The target is a response regulator from Desulfobulbales.

Target sequence: MLAPPPVPFDSETKKTVLTGNEKILVVDDEENLVFMYKEILEELGYTVVSTTSSKAGLDAFRASPEKYDVIITDQTMPHLTGEELAIEMLKIRPEIPIILCTGYSSMLSEKKAQGIGIRKFIMKPVTREKIAIAVREVLDQ

Starting nanobody binder, numbered sequentially rather than by an antibody scheme: QVQLQESGGGLVQPGGSLRLSCAASGTDDLSYSMGWYRQAPGKERELVASIYDDGGTYYAESVEGRFTISRDNVKNTLYLQMNSLKPEDTAMYYCRDRDRDSWGQGTQVTVSS

Backbone model:
């Protein structure tokens, strides 16, 4: 009883991954992760500045605080944790959307981070879908 | 007190290269955070590049891809390799120990056609 319709179902109902054209600063001390995040986000249309150093990330932000639309940072990094980096950036631009990537989270740690001003969490492993959704959520609120 | 001495500045044609050096003395090592700054006539001093002991670097957008900061922790020397120089790179260049907040005397870079 019946052939599927001639129009491909998956081309009409398939959810496309959300895209954008904003500028993103990515900070993660693991080179392979930074490379992967940069490639994913550039494929989604974003302009990406990335670094493996929390301190160099802060230098980049201080030099041009208004040029970034969202910050994506790992939590566990030498010298400044993602939360510590976020605190410094929010002193400069209190409204900057900051997404925190973490390998583990509890209700208490998430509440603390929200109190600091962090807008969104991504649980590792970070997938194309997770990062695409998170970026649009903080930018389109 | 840490003392910083820059060298390697000079006159160069557009498209040319220069390598700046900054020798640190009065200390056992370069600090964790080191940087190169520049100041063109009539402009504010700006951060050109920074480097951290963990290998992290930052470059100003105007120099990224053309300049390379590096450090030799054995010789206590900071470097700035400047390639594809443009007239707008003309400035006095300063080395800074950012943790000790110490500055060198500066070395002039002039790029003229």
């Amino acid at each position: 009883m019946l052939a599927p319709p001639p129009v491909p179902f998956d081309s009409e109902t398939k959810k496309t991954v959300l895209t954008g054209n904003e500028k993103i600063l990515v900070v993660d001390d693991e080179e392979n992760l930074v490379f992967m995040y940069k490639e994913i986000l550039e494929e989604l249309g974003y302009t990406v500045v990335s670094t493996t150093s929390s301190k160099a990330g802060l230098d980049a932000f201080r030099a041009s605080p208004e040029k970034y639309d969202v910050i994506i940072t790992d939590q566990t990094m030498p010298h400044l944790t993602g939360e510590e980096l976020a605190i410094e950036m929010l002193k400069i631009r209190p409204e900057i959307p900051i997404i925190l990537c973490t390998g583990y989270s509890s209700m208490l740690s998430e509440k603390k981070a929200q109190g600091i001003g962090i807008r969104k969490f991504i649980m590792k492993p970070v997938t194309r879908e997770k990062i695409a959704i998170a970026v649009r959520e903080v930018l389109d609120q | 007190q840490v003392q910083l001495q820059e060298s390697g500045g000079g006159l160069v044609q557009p498209g040319g290269s220069l390598r700046l050096s900054c020798a640190a003395s009065g200390t056992d090592d370069l600090s964790y955070s080191m940087g190169w700054y520049r100041q063109a006539p009539g402009k504010e001093r700006e951060l050109v590049a920074s480097i951290y002991d963990d290998g992290g670097t930052y470059y100003a957008e105007s120099v990224e891809g053309r300049f390379t900061i590096s450090r030799d922790n054995v010789k206590n020397t900071l470097y700035l390799q400047m390639n594809s120089l443009k007239p707008e790179d003309t400035a006095m260049y300063y080395c800074r120990d950012r943790d000790r907040d110490s500055w060198g005397q500066g070395t002039q870079v002039t790029v003229s056609s």

Every structure and outcome here is a computed prediction, and nothing has been measured in a lab.

## Mutant 1: position 99

The binder's Asp99, in CDR3, has no steady contact with the target. What is the expected binding outcome of Asp99→Glu?

Probably diminished binding, so the starting design remains the baseline. The mutant cannot be placed reliably on the target, and the contacts do not explain why.

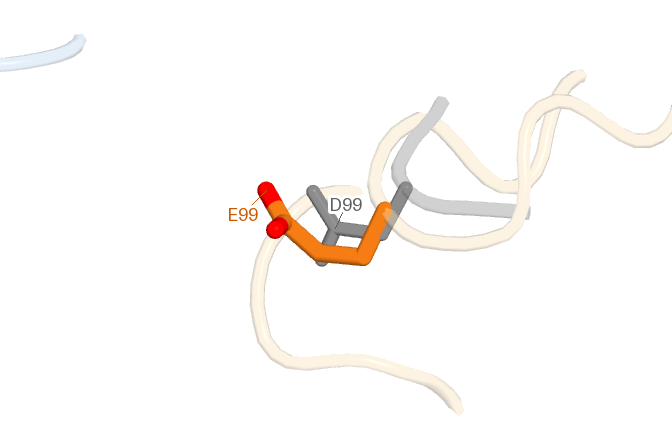
Asp99→Glu, with the old side chain gray and the new one orange; target residues, blue in close-ups, are too distant to appear here. Here and below, any dashes link polar atoms that lie close in one sampled model; the text follows the consensus of the predictions, so the two can differ.

## Mutant 2: positions 32 and 58

In CDR1, Tyr32 rests against the target's Lys55 and His79 and hydrogen-bonds to the latter. In CDR2, Tyr58 lies on target Asp59, Ala60 and Ala63. Would you keep Tyr32→Ile/Tyr58→Phe or drop it?

Keep it; predicted binding improves, making this the baseline. Ile32 retains only the packing against His79, while Phe58 covers the same three residues as before. Elsewhere, binder Asp53 and Asp54 gain hydrogen bonds to target His79 and Ser53 respectively, and binder Leu47 loses contact with Asp59. Phenylalanine may suit the nonpolar alanines, and the smaller isoleucine may let CDR2 settle closer, but neither change can be credited alone.

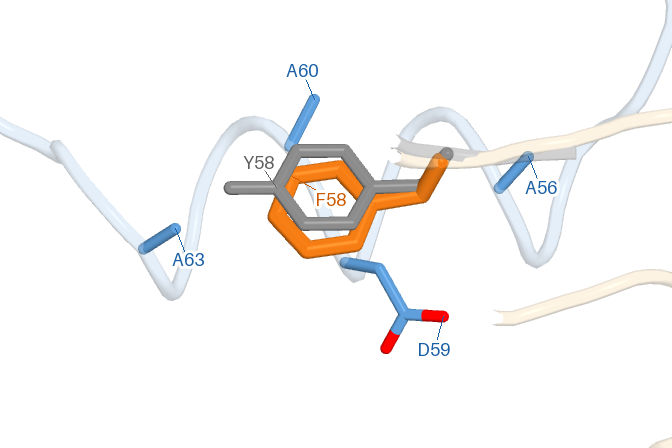
Tyr58→Phe beside target Ala56, Asp59, Ala60 and Ala63.

## Mutant 3: positions 56 and 57

In CDR2, Gly56 only grazes target Ser53 and Ala56, and Thr57 brushes target Thr51 and Ala56. Which label fits Gly56→Thr/Thr57→Tyr: beneficial, detrimental or neutral?

Strongly detrimental, by prediction, and the baseline stands. No dependable complex emerges. The loop may need glycine's flexibility or lack room for larger side chains, and either change could be responsible.

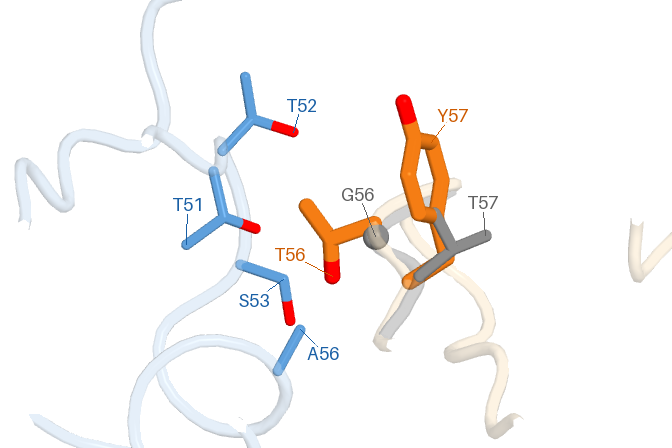
Gly56→Thr/Thr57→Tyr laid onto the baseline pose, near target Thr51, Thr52, Ser53 and Ala56.

## Mutant 4: position 98

Arg98, in CDR3, forms a salt bridge with Asp59 on a target helix. Does Arg98→Tyr push the predicted affinity up or down?

Far down, so the change is dropped. The binder's placement becomes uncertain, plausibly because a neutral ring cannot replace the positive charge that pairs with Asp59.

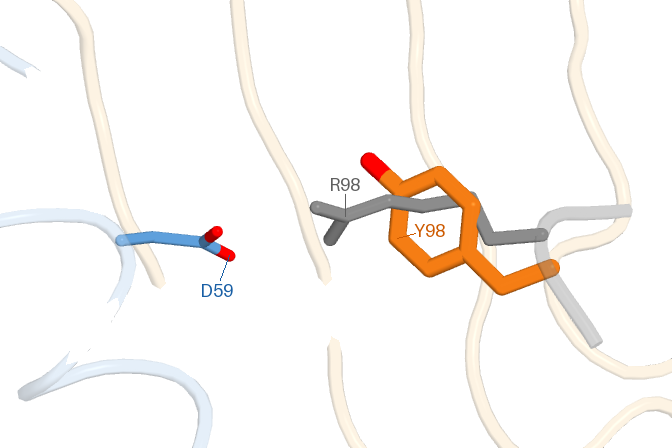
Arg98→Tyr overlaid on the baseline pose, with target Asp59.

## Mutant 5: position 54

Asp54, in CDR2, touches and hydrogen-bonds to Ser53 in a target loop. How would Asp54→Asn change the interaction?

It is predicted to weaken it greatly, so Asp54 stays. The mutant has no well-defined binding position. Asparagine is nearly the same size as aspartate, which suggests that the charged carboxylate, a stronger hydrogen-bond acceptor, is what matters.

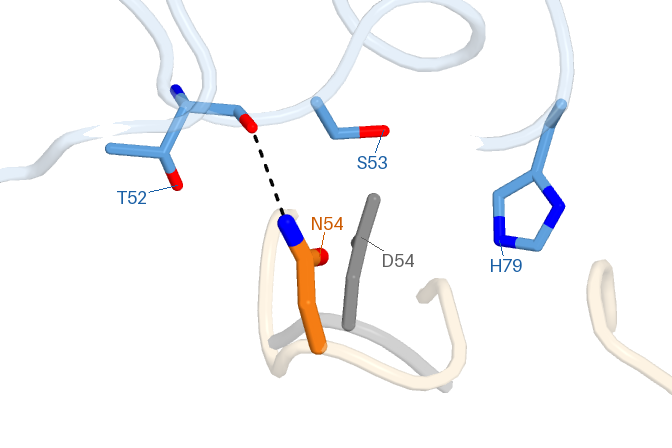
Asp54→Asn with target Thr52, Ser53 and His79.

## Mutant 6: position 53

The binder's Asp53, in CDR2, hydrogen-bonds to His79 in a target loop. Does Asp53→Leu leave binding better or worse than the baseline's?

Much worse, as modelled, and the change is discarded. No convincing arrangement is found. Leucine branches much as aspartate does, but its side chain cannot hydrogen-bond, so losing that polar link is a likely cause.

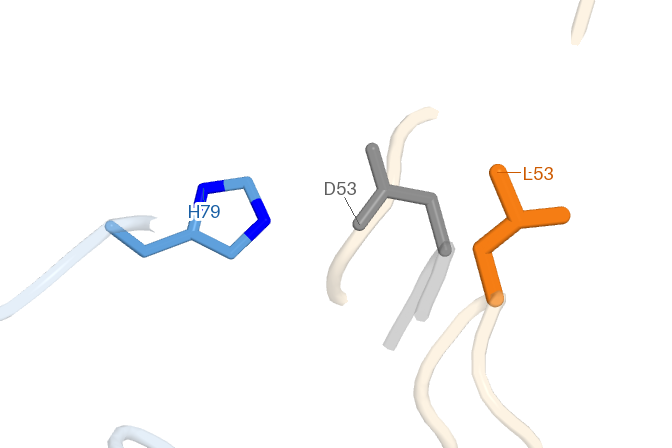
Asp53→Leu next to target His79.

## Mutant 7: positions 53 and 57

Binder Asp53 bonds to target His79, while binder Thr57 lightly touches target Thr51 and Ala56. What is the expected outcome of Asp53→Tyr/Thr57→Asn?

Probably greatly diminished binding, so neither change carries forward. The new contacts cannot be read with confidence. Losing aspartate could be enough, as the leucine mutant suggests, though Asn57 may contribute.

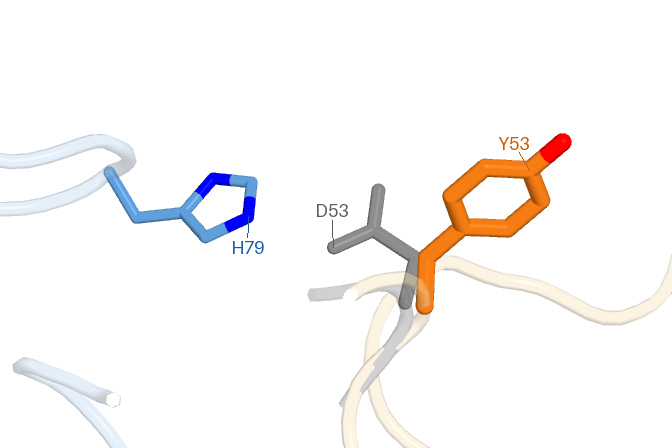
Asp53→Tyr laid onto the baseline pose, beside target His79.

## Mutant 8: position 98

The binder's Arg98 pairs its charge with target Asp59. Would you keep Arg98→Asn or drop it?

Drop it; predicted binding suffers badly. The mutant finds no clear seat on the target. Asparagine is polar but short and uncharged, so polarity alone appears to be no substitute for the salt bridge.

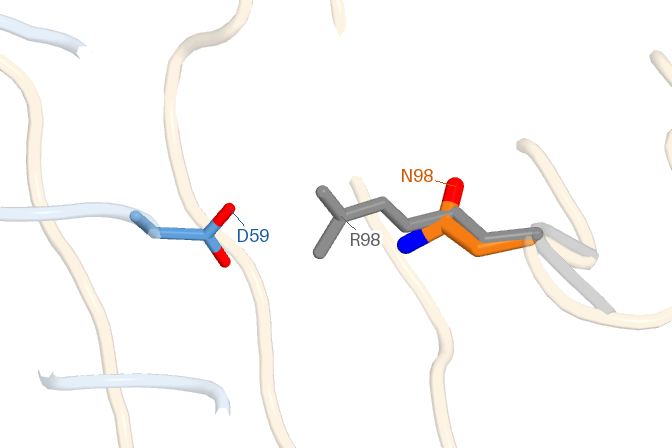
Arg98→Asn superimposed on the baseline pose, with target Asp59.

## Mutant 9: position 52

Tyr52, in CDR2, lies against target Lys55 and Ala56 and hydrogen-bonds to both target Asp59 and the backbone of Lys55. Is Tyr52→Arg beneficial, detrimental or neutral?

Highly detrimental in the prediction, so Tyr52 remains. The modelled complex is unreliable. Arginine could in principle pair with Asp59, but it probably cannot reproduce the fit of tyrosine's ring and hydroxyl, and Lys55 may repel it.

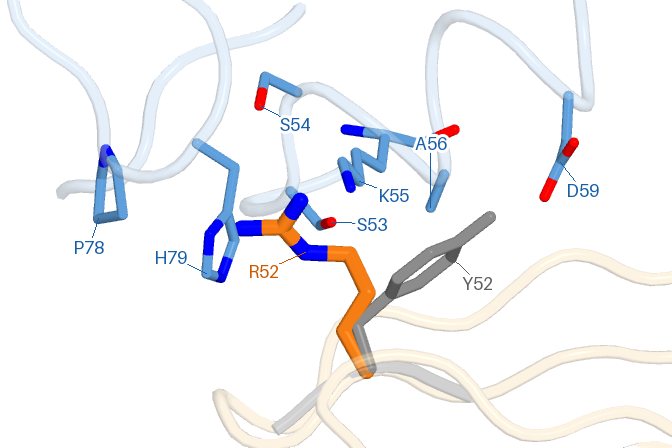
Tyr52→Arg on the baseline pose, among target residues including Lys55, Ala56, Asp59 and His79.

## Mutant 10: position 32

The binder's Ile32 leans on target His79. In your opinion, does Ile32→Leu move the computed affinity up or down?

Sharply down, and Ile32 is retained. No trustworthy placement results. The two residues are nonpolar isomers, so the position of the branch may matter, but the contacts do not explain so large an effect.

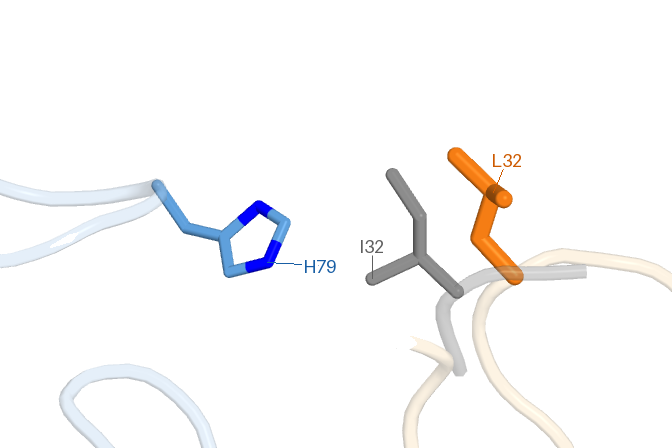
Ile32→Leu beside target His79.

## Mutant 11: position 54

Binder Asp54 sits against target Ser53 and hydrogen-bonds to it. How would Asp54→Tyr alter the interaction?

It would be expected to weaken it severely, leaving the baseline unchanged. Where this mutant would sit is unclear. Like asparagine, tyrosine removes the negative charge, and its bulk may also crowd the target loop.

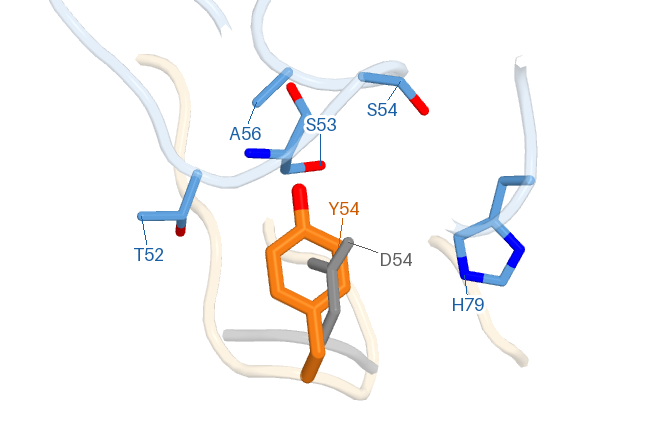
Asp54→Tyr overlaid on the baseline pose, with target Thr52, Ser53, Ser54, Ala56 and His79.

## Mutant 12: position 52

Binder Tyr52 engages target Lys55, Ala56 and Asp59 through packing and hydrogen bonds. Does Tyr52→His bind better or worse than the baseline?

Far worse, by prediction, so it is set aside. Its contacts are too uncertain to describe. Histidine is aromatic and can hydrogen-bond, but it may be too short to cover the helix and still reach Asp59.

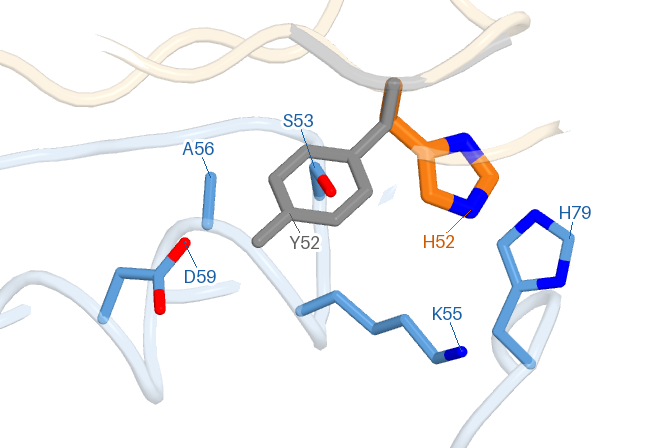
Tyr52→His on the baseline pose, near target Ser53, Lys55, Ala56, Asp59 and His79.

## Mutant 13: position 98

The baseline's Arg98 makes a salt bridge to target Asp59. What binding outcome is expected from Arg98→Lys?

Probably much improved binding, and this mutant becomes the baseline. Lys98 keeps the salt bridge. Binder Tyr52 now also presses against Asp59, while losing its hydrogen bond to the target's Lys55 backbone. Unlike tyrosine and asparagine, lysine preserves the charge, and its tip, more compact than arginine's, may allow a closer fit around Asp59.

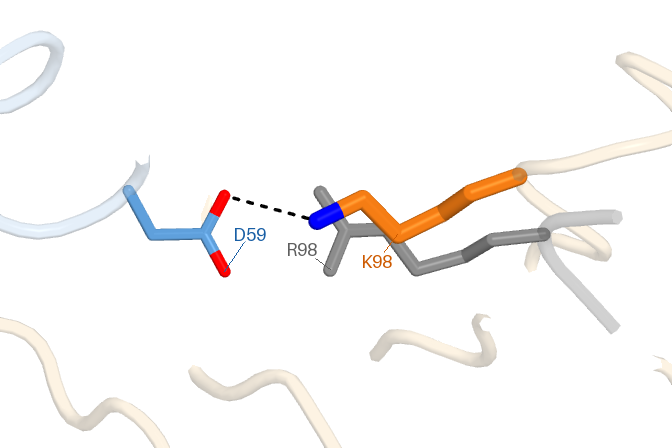
Arg98→Lys with target Asp59.

## Mutant 14: positions 52 and 58

Binder Tyr52 contacts target Lys55, Ala56 and Asp59, hydrogen-bonding to the last, and binder Phe58 covers target Asp59, Ala60 and Ala63. Would you keep or drop Tyr52→Trp/Phe58→Tyr?

Drop it; computed binding falls steeply. The binder no longer takes up a definite position. Tryptophan is bulkier and lacks the hydroxyl that can bond to Asp59, while Tyr58 returns a polar group near the alanines. Either could hurt, and this pair does not separate them.

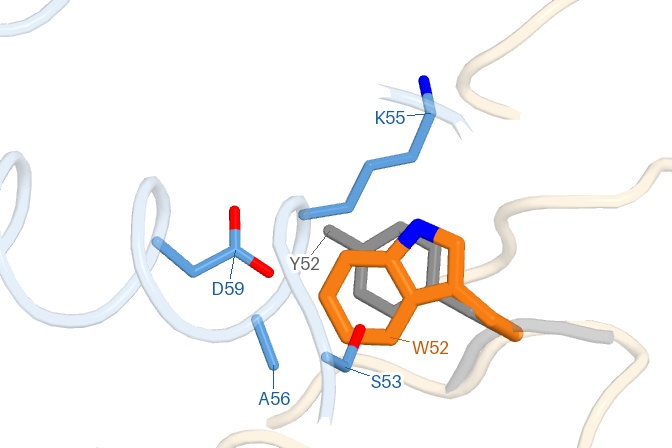
Tyr52→Trp laid onto the baseline pose, with target Ser53, Lys55, Ala56 and Asp59.

## Mutant 15: position 98

The binder's Lys98 forms an ion pair with target Asp59. Which label would you choose for Lys98→Ile: beneficial, detrimental or neutral?

Detrimental, with a large predicted loss, so Lys98 stays. No reliable interface emerges. Isoleucine offers Asp59 no charged partner, a likely shortcoming it shares with tyrosine and asparagine.

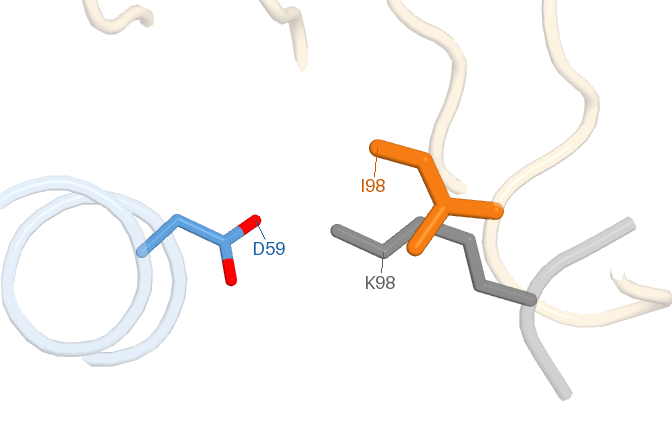
Lys98→Ile near target Asp59.

## Mutant 16: position 53

Binder Asp53 makes a hydrogen bond with target His79. Does Asp53→Ser send the modelled affinity up or down?

A long way down, and the baseline holds. The bound arrangement is left in doubt. Serine can hydrogen-bond, so this result, alongside leucine's, suggests that the position needs aspartate's charge or reach.

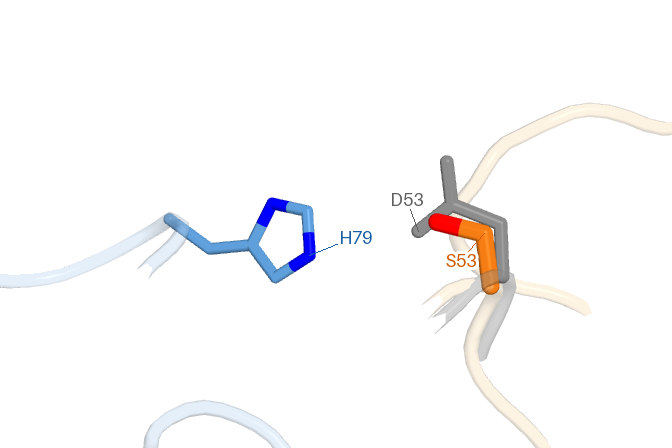
The binder's Asp53→Ser beside target His79.

## Mutant 17: position 33

Ser33, in CDR1, makes only glancing contact with target Lys55. How would Ser33→Gly change the interaction?

It is predicted to strengthen it, and the change is kept. Gly33 has no persistent contact with the target, so its contacts do not explain the gain. Extra room or backbone freedom may help neighbouring residues settle.

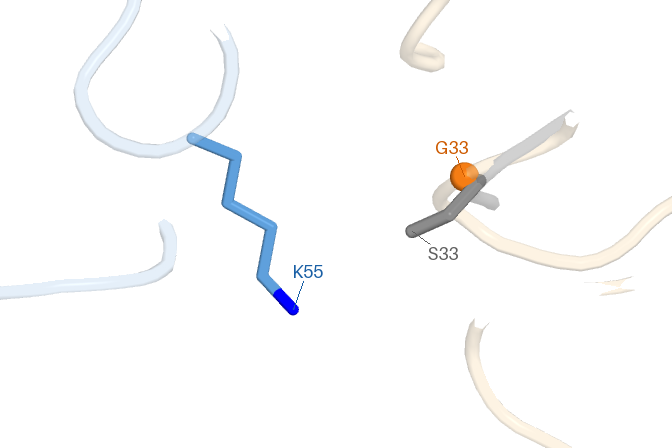
Ser33→Gly with target Lys55.

## What the target wants

The best design carries Tyr32→Ile/Ser33→Gly/Tyr58→Phe/Arg98→Lys. It is predicted to bind far better than the starting design, with a confidently modelled interface.

Final sequence: QVQLQESGGGLVQPGGSLRLSCAASGTDDLSIGMGWYRQAPGKERELVASIYDDGGTFYAESVEGRFTISRDNVKNTLYLQMNSLKPEDTAMYYCRDKDRDSWGQGTQVTVSS

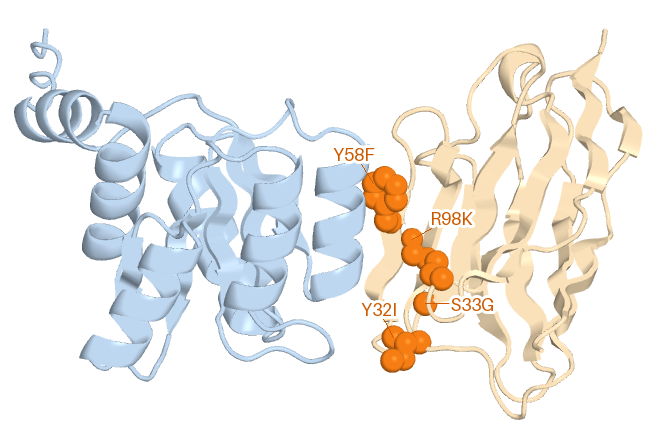
The final complex, with the target pale blue, the binder pale orange and the side chains that differ from the start as orange spheres.

The predictions favor a binder that surrounds the target's Asp59. Binder Lys98 supplies a salt bridge, Ser50 and Tyr52 supply hydrogen bonds, and Leu47, Tyr52 and Phe58 lie against it. Position 98 appears to need a positive charge, with lysine well ahead of arginine, and position 52 favors tyrosine's ring and hydroxyl. Phenylalanine at 58 covers the target's Ala60 and Ala63, though its benefit is seen only together with Ile32.

At the target's loops, the predictions favor aspartates at binder positions 53 and 54, bonding to target His79 and Ser53 respectively. They also prefer isoleucine to leucine at binder position 32, against His79, and glycine to serine at 33. Binder Glu61 and Asp99 complete the final interface with salt bridges to target Lys67 and Lys55 respectively. Leu47, Ser50 and Glu61 are never varied, so their importance is untested.

On these predictions, avoid neutral residues at binder positions 53, 54 and 98, replacements for Tyr52, a longer acid at 99, and added bulk at 56 and 57 together. Check even conservative changes individually, since Ile32→Leu and Asp54→Asn sharply reduce predicted binding while Arg98→Lys greatly improves it.